Substitutions in a nanobody against a Clostridium MmcQ/YjbR family protein

The target, a predicted DNA-binding protein of the MmcQ/YjbR family from Clostridium: MDLNEIKQYCHNKKGVSDKFPFDDETLTIKVGSRMFLLTNIRSSVLKISLKCEPLFSIDLRRDYKAVEPGYHLNKKHWNTVTVGEDVDDDKIKFLIDMSYDLAFKGLKKSEKLEILNDL

The starting binder, a nanobody (VHH) of 118 residues: QVQLVESGGGLVQAGGSLRLSCAASGFTFSISLFAWFRRAPGKEREFVAAINASGSGTFYTDSVKGRFTISRDHAKNTVSLQMNSLRPEDTAVYYCATIQDNSILFYWGQGTRVTVSA

Co-folded model of the target and the binder:
Amino acid sequence: MDLNEIKQYCHNKKGVSDKFPFDDETLTIKVGSRMFLLTNIRSSVLKISLKCEPLFSIDLRRDYKAVEPGYHLNKKHWNTVTVGEDVDDDKIKFLIDMSYDLAFKGLKKSEKLEILNDL
Amino acid sequence: QVQLVESGGGLVQAGGSLRLSCAASGFTFSISLFAWFRRAPGKEREFVAAINASGSGTFYTDSVKGRFTISRDHAKNTVSLQMNSLRPEDTAVYYCATIQDNSILFYWGQGTRVTVSA
Repeated sequence: MDLNEIKQYCHNKKGVSDKFPFDDETLTIKVGSRMFLLTNIRSSVLKISLKCEPLFSIDLRRDYKAVEPGYHLNKKHWNTVTVGEDVDDDKIKFLIDMSYDLAFKGLKKSEKLEILNDL
Repeated sequence: QVQLVESGGGLVQAGGSLRLSCAASGFTFSISLFAWFRRAPGKEREFVAAINASGSGTFYTDSVKGRFTISRDHAKNTVSLQMNSLRPEDTAVYYCATIQDNSILFYWGQGTRVTVSA
């Protein structure tokens, strides 16, 4: 997958928006008020940072070279995944799904309801 | 209260099949991702399979891909693991897991034992 395909996959989900809250290079994709994907759009190597359940993160980091502790993020809750290595596209999509789910479940009840009702 | 109840474990000969079930209650099933983990005797717990909330996306550990199928039934609030072509190394306690609201940790069921004899 390339960056445009990843952005499209994220935007097929409810309540998603793109921001550059830190600088001109760090794309941040959010559900409501919470981030679930970060990437540097200027990097020659596509890396995406995703939220992940901490115990599953241990398995992923052990089993996949592409999966590292989150860069400049809470390393218990975030991984950085290099796209195009030993994690295939179906796995990338699932890791995006988990990050979205974790971010969504951390929203306030009112934000959850607004997103679910925005049909 | 979140509740996950696994069933369908048992003794089976190598090459056989089992279907595990996970009955879920106490939370919104339709927006929840589910996973199966297993713990073999004397080993650490390992990931087996997961399914996203819609059921459209799955993730399998390489050793079970093509043999195991995770699925979900929104009408019954159940998640299933169909295990085919079982091998002795599949012997483990299998746990269903989900992520609770306002948590980043998996909530675990009590597990169901699977024994695969040679």

The site is mostly helical. Target residues L55, F56, F94, L95, M98 and L102 offer hydrophobic surface, among charged residues such as E53, D97, K105 and K112. The nanobody meets it with all three binding loops (CDR1, CDR2 and CDR3) and part of its framework. Numbering runs sequentially along each chain and follows no antibody scheme.

All structures and outcomes here are computed predictions, not measurements. Each variant is made from the best design so far and compared with it.

Q: What does N102V in CDR3 do?

A: It is predicted to weaken binding. Binder N102 makes a backbone-to-backbone hydrogen bond with target K105, while valine holds no consistent contact. Its branched side chain may disfavor the loop shape that this bond needs.

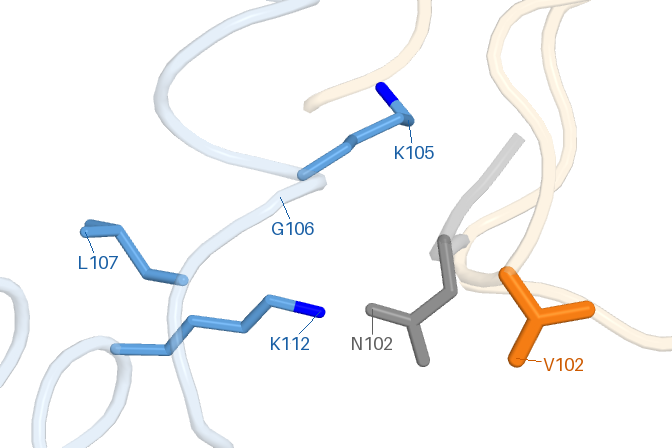
N102V, with the old side chain in gray, the new one in orange, and target K105, G106, L107 and K112 in blue. In every panel, a dashed line is a polar contact in that particular model; the text counts only contacts that most of the models share.

Q: How does L33P in CDR1 fare?

A: Predicted affinity is far lower. Binder L33 rests against target F94 and M98, and with proline the nanobody cannot be placed reliably. Proline probably loses leucine's hydrophobic reach and may also distort the backbone.

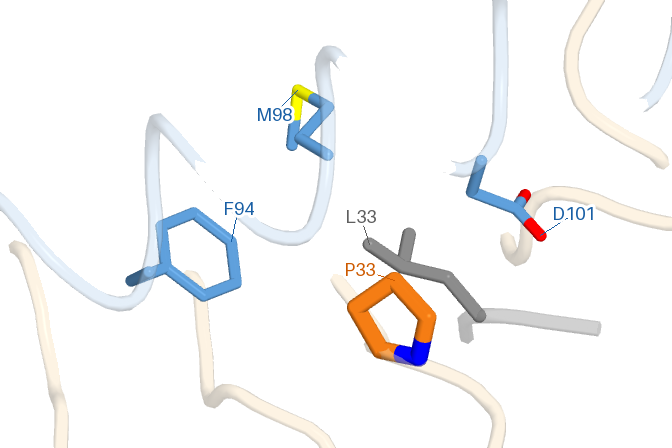
L33P beside target F94, M98 and D101.

Q: What follows from Q100L in CDR3?

A: This variant is expected to be a much stronger binder, and it becomes the best design so far. Both glutamine and leucine only graze target K105, so direct contacts do not explain the gain. Elsewhere, binder I99 now packs against target E53, and binder W108 against target L55, which suggests an indirect effect on how CDR3 sits.

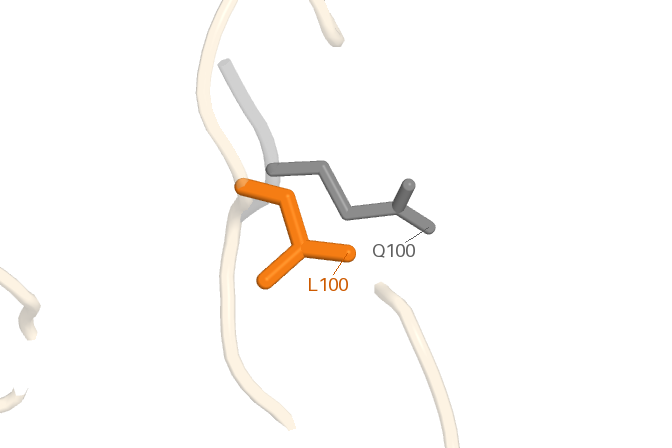
Q100L, with no target residue near enough to be drawn.

Q: With Q100L in place, what does L33P do?

A: It is again predicted to weaken binding greatly. In this design binder L33 lies against target M98 and D101, and proline once more leaves the complex uncertain. The change in CDR3 evidently does not make CDR1 tolerate it.

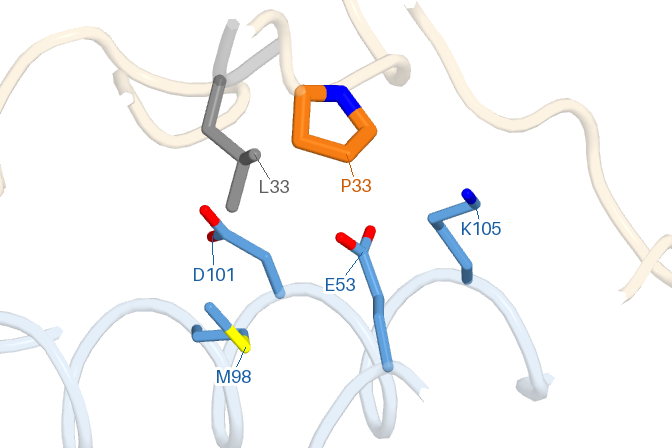
L33P among target E53, M98, D101 and K105.

Q: What about S32D + F59D, in CDR1 and CDR2?

A: Predicted affinity is much lower, and no dependable binding arrangement emerges. Binder S32 only brushes target K105, but binder F59 nestles among target F56, L60, Y64, K91, F94 and L95. Burying a small charged group in that largely hydrophobic pocket is a likely cost, though neither substitution is tested alone.

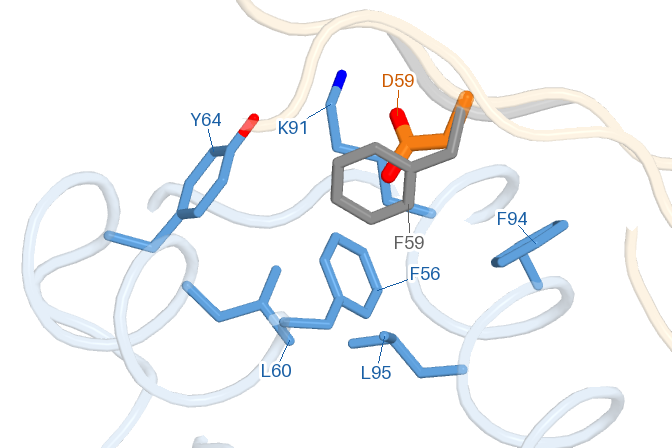
F59D, laid onto the earlier design's pose, with target F56, L60, Y64, K91, F94 and L95.

Q: How does S32K + G57Y, in the same two loops, compare?

A: The pair is expected to make a far weaker binder. Binder S32 and G57 lightly touch target K105 and F94 respectively, and the variant has no reliable placement. Lysine may repel target K105, or tyrosine may be too bulky beside target F94. This variant cannot separate the two.

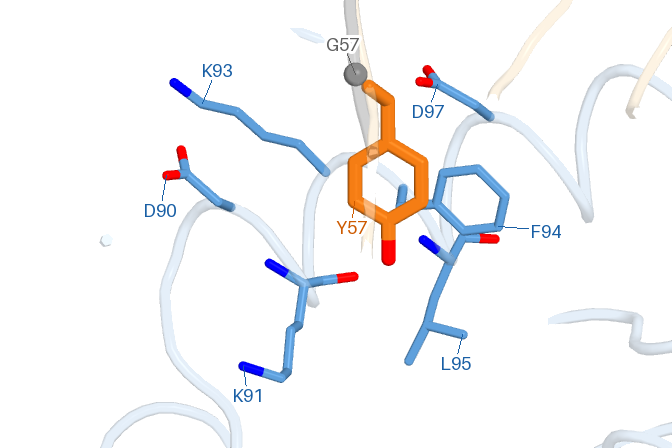
G57Y, laid onto the earlier design's pose, near target K91, K93, F94 and D97.

Q: What happens with N52P in CDR2?

A: Predicted affinity is about the same, and the substitution is not kept. Proline preserves asparagine's packing against target F94 and D97 but gives up its hydrogen bond to D97. Meanwhile binder I31 trades a backbone hydrogen bond to target K105 for packing against target F104, K105 and L116. The gains and losses may cancel.

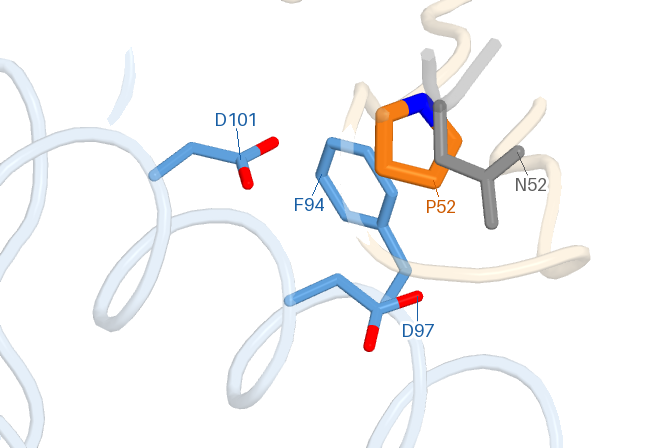
N52P next to target F94, D97 and D101.

Q: What is the effect of I99L + I104Y in CDR3?

A: Binding is predicted to stay essentially unchanged, so the best design so far stands. Binder L99 still packs against target E53 and L102, though without the backbone hydrogen bond to target K105. Binder Y104 meets target H77 as isoleucine does, and binder L33 exchanges target D101 for F94. The new side chains seem to do much the same job as the old.

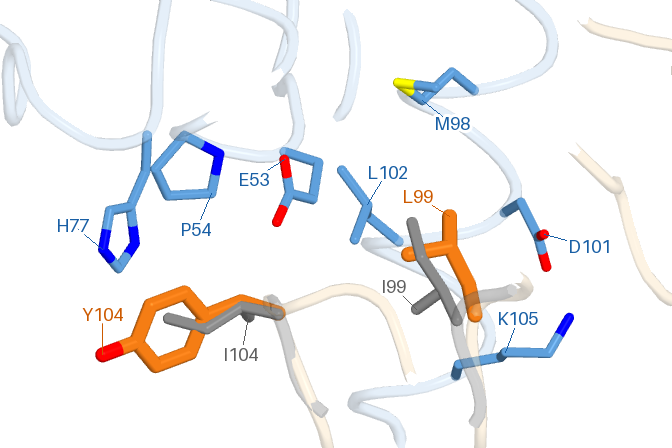
I99L + I104Y with target E53, H77, L102 and K105.

Q: And I99Q + F106K, also in CDR3?

A: This is predicted to weaken binding sharply. Binder Q99 only skims target E53, L102 and K105, which isoleucine engages. Binder F106 packs against target E53 and hydrogen-bonds to it through the backbone, while lysine keeps no lasting contact. Binder L33 and N52 also lose packing, and new contacts from binder D62 to target Y64 and K91 apparently do not compensate. Either substitution could contribute.

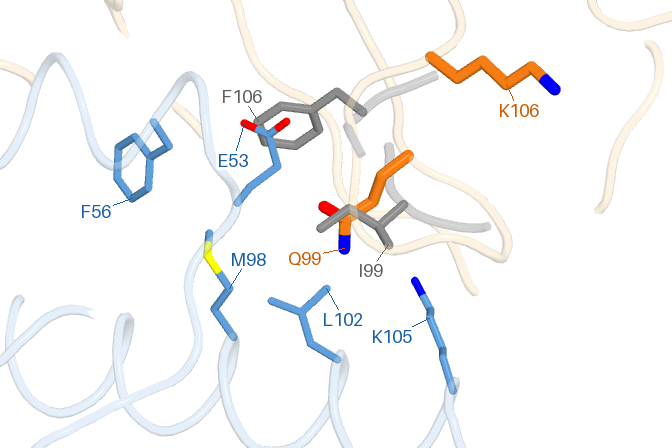
I99Q + F106K with target E53, F56, M98, L102 and K105.

Q: What does N52R in CDR2 do?

A: Predicted affinity is far lower. Binder N52 fits against target F94 and D97, hydrogen-bonding to the latter, and with arginine the nanobody's position becomes uncertain. Since proline is tolerated without that bond, arginine's size or charge is the likelier problem, even with an acidic partner nearby.

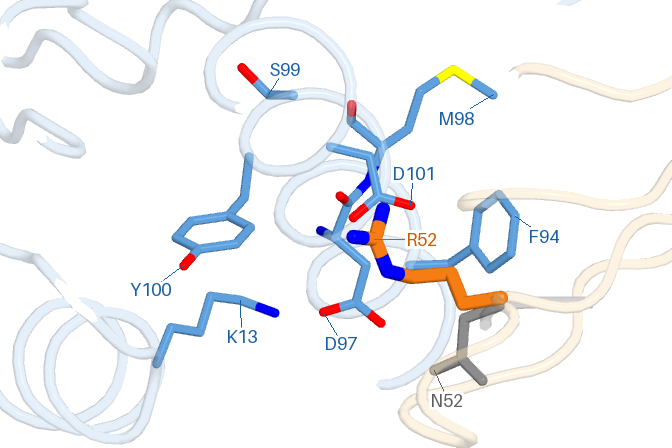
N52R, laid onto the earlier design's pose, among target F94, D97, M98 and D101.

Q: How does L33K in CDR1 fare?

A: It is expected to be a much weaker binder. Leucine's packing against target M98 and D101 gives way to a complex that cannot be modelled with confidence. Lysine could in principle pair with D101, but together with the proline results this suggests that the position needs a hydrophobic side chain with leucine's reach.

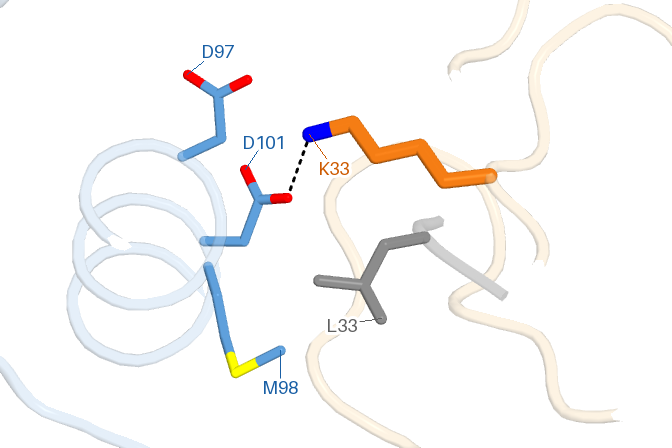
L33K beside target D97, M98 and D101.

Q: What comes of A50K + F106K, in CDR2 and CDR3?

A: Predicted affinity drops steeply. Binder A50 sits against target F94 and binder F106 against target E53, and the double lysine variant finds no convincing fit. A long charged chain may crowd F94, but its share cannot be separated from that of F106K.

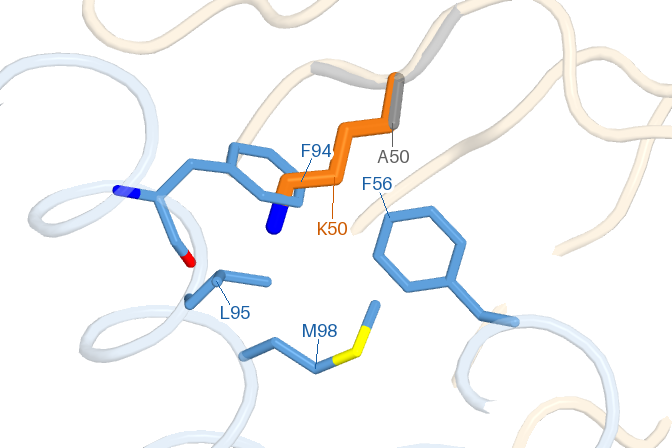
A50K, laid onto the earlier design's pose, with target F56, F94, L95 and M98.

Q: What does F106K do alone?

A: It is predicted to weaken binding greatly. Lysine loses both the packing and the backbone hydrogen bond to target E53, despite their opposite charges. Binder L33, F37 and N52 lose contacts too, while binder D62, N102 and L105 gain some. The aromatic ring probably helps seat CDR3, and its loss could be enough to account for both earlier pairs containing F106K.

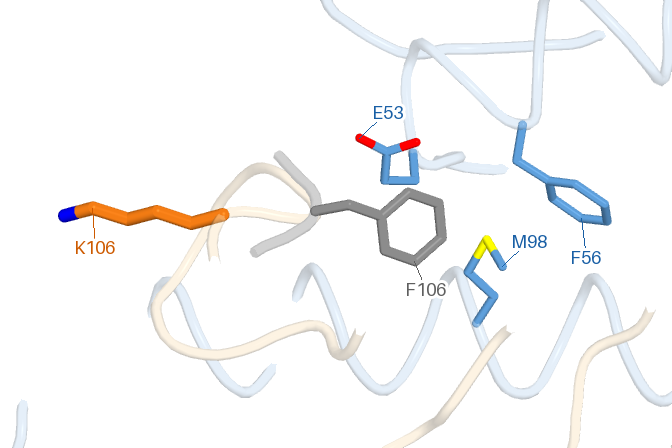
F106K near target E53, F56 and M98.

Q: How does I99V + L105E in CDR3 compare?

A: Predicted affinity is higher, and both substitutions are carried forward alongside Q100L. Binder E105 keeps leucine's packing against target P54 and adds a salt bridge to target K76. Binder V99 lets go of target E53 but retains target L102 and the backbone hydrogen bond to target K105. Contacts also shift at binder I31, L33 and N52. The salt bridge is a plausible source of the gain, but neither substitution is isolated.

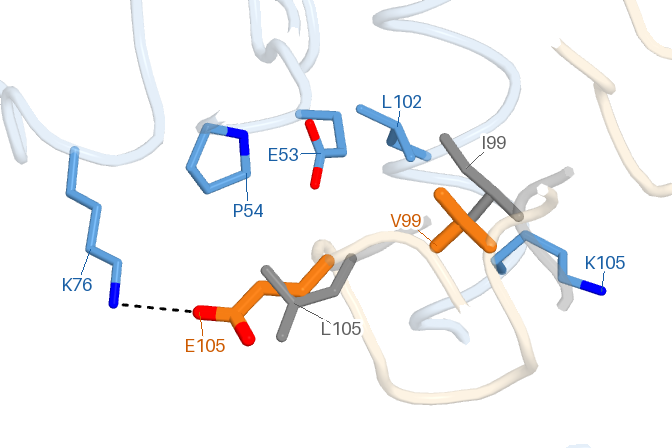
I99V + L105E with target E53, P54, K76, L102 and K105.

Q: What happens with G57S in CDR2?

A: It is predicted to strengthen binding and joins the best design so far. Glycine hardly reaches target F94 and D97, whereas serine packs against F94 and hydrogen-bonds to D97. A short side chain with a hydroxyl seems well sized for this gap.

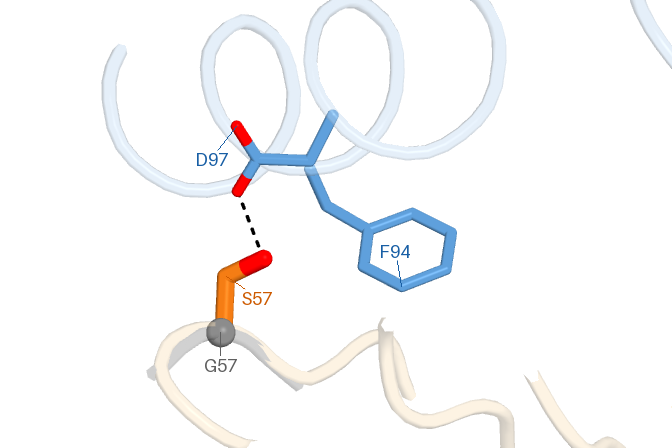
G57S beside target F94 and D97.

Q: What about S57H + F106R, in CDR2 and CDR3?

A: The variant is expected to be a far weaker binder and is set aside. It replaces the serine that engages target F94 and D97 and the phenylalanine that engages target E53, and no trustworthy complex results. Arginine may share lysine's difficulty at binder position 106, and histidine may be too large at 57, but their separate effects are unknown.

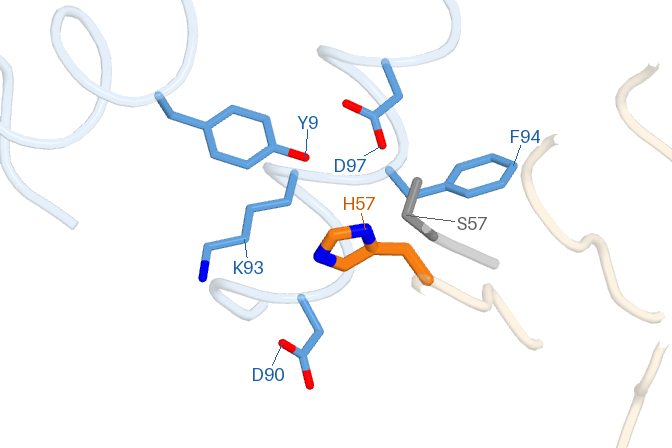
S57H, laid onto the earlier design's pose, near target K93, F94 and D97.

The best design overall carries G57S + I99V + Q100L + L105E. Its interface is modelled with confidence, and its predicted affinity is far higher than that of the starting design.

Its sequence: QVQLVESGGGLVQAGGSLRLSCAASGFTFSISLFAWFRRAPGKEREFVAAINASGSSTFYTDSVKGRFTISRDHAKNTVSLQMNSLRPEDTAVYYCATVLDNSIEFYWGQGTRVTVSA

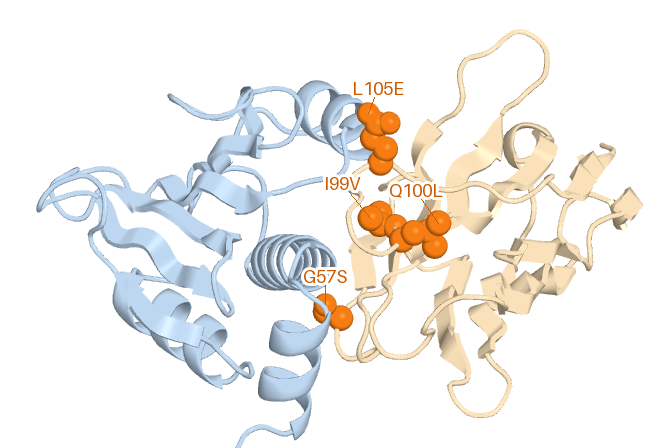
The whole final complex, with the target in pale blue, the binder in pale orange and the side chains that differ from the start as orange spheres.

For this target, the predictions favor a hydrophobic core. Binder F59 fills the pocket around target F56, Y64 and F94, a small A50 sits against target F94, and L33 covers target M98 and L102. Framework residues F37, F47 and W108 cover target L55 and F56. In CDR3, they favor phenylalanine at 106, an aliphatic residue at 99, and leucine over glutamine at 100, although that residue hardly meets the target.

Around the core, they favor well-placed polar groups: compact residues at binder 52 and 57 facing target D97, binder N102 for its backbone bond to target K105, and acidic residues at binder 101, facing target K105 and K112, and at binder 105, facing target K76. They argue against proline or lysine at binder 33, arginine at 52, valine at 102 and lysine at 106. Charges at binder 32, 50 or 59 and large rings at 57 are also suspect, though seen only in pairs. A nearby acidic residue on the target is not enough reason to put a long positive side chain where the binder relies on close packing.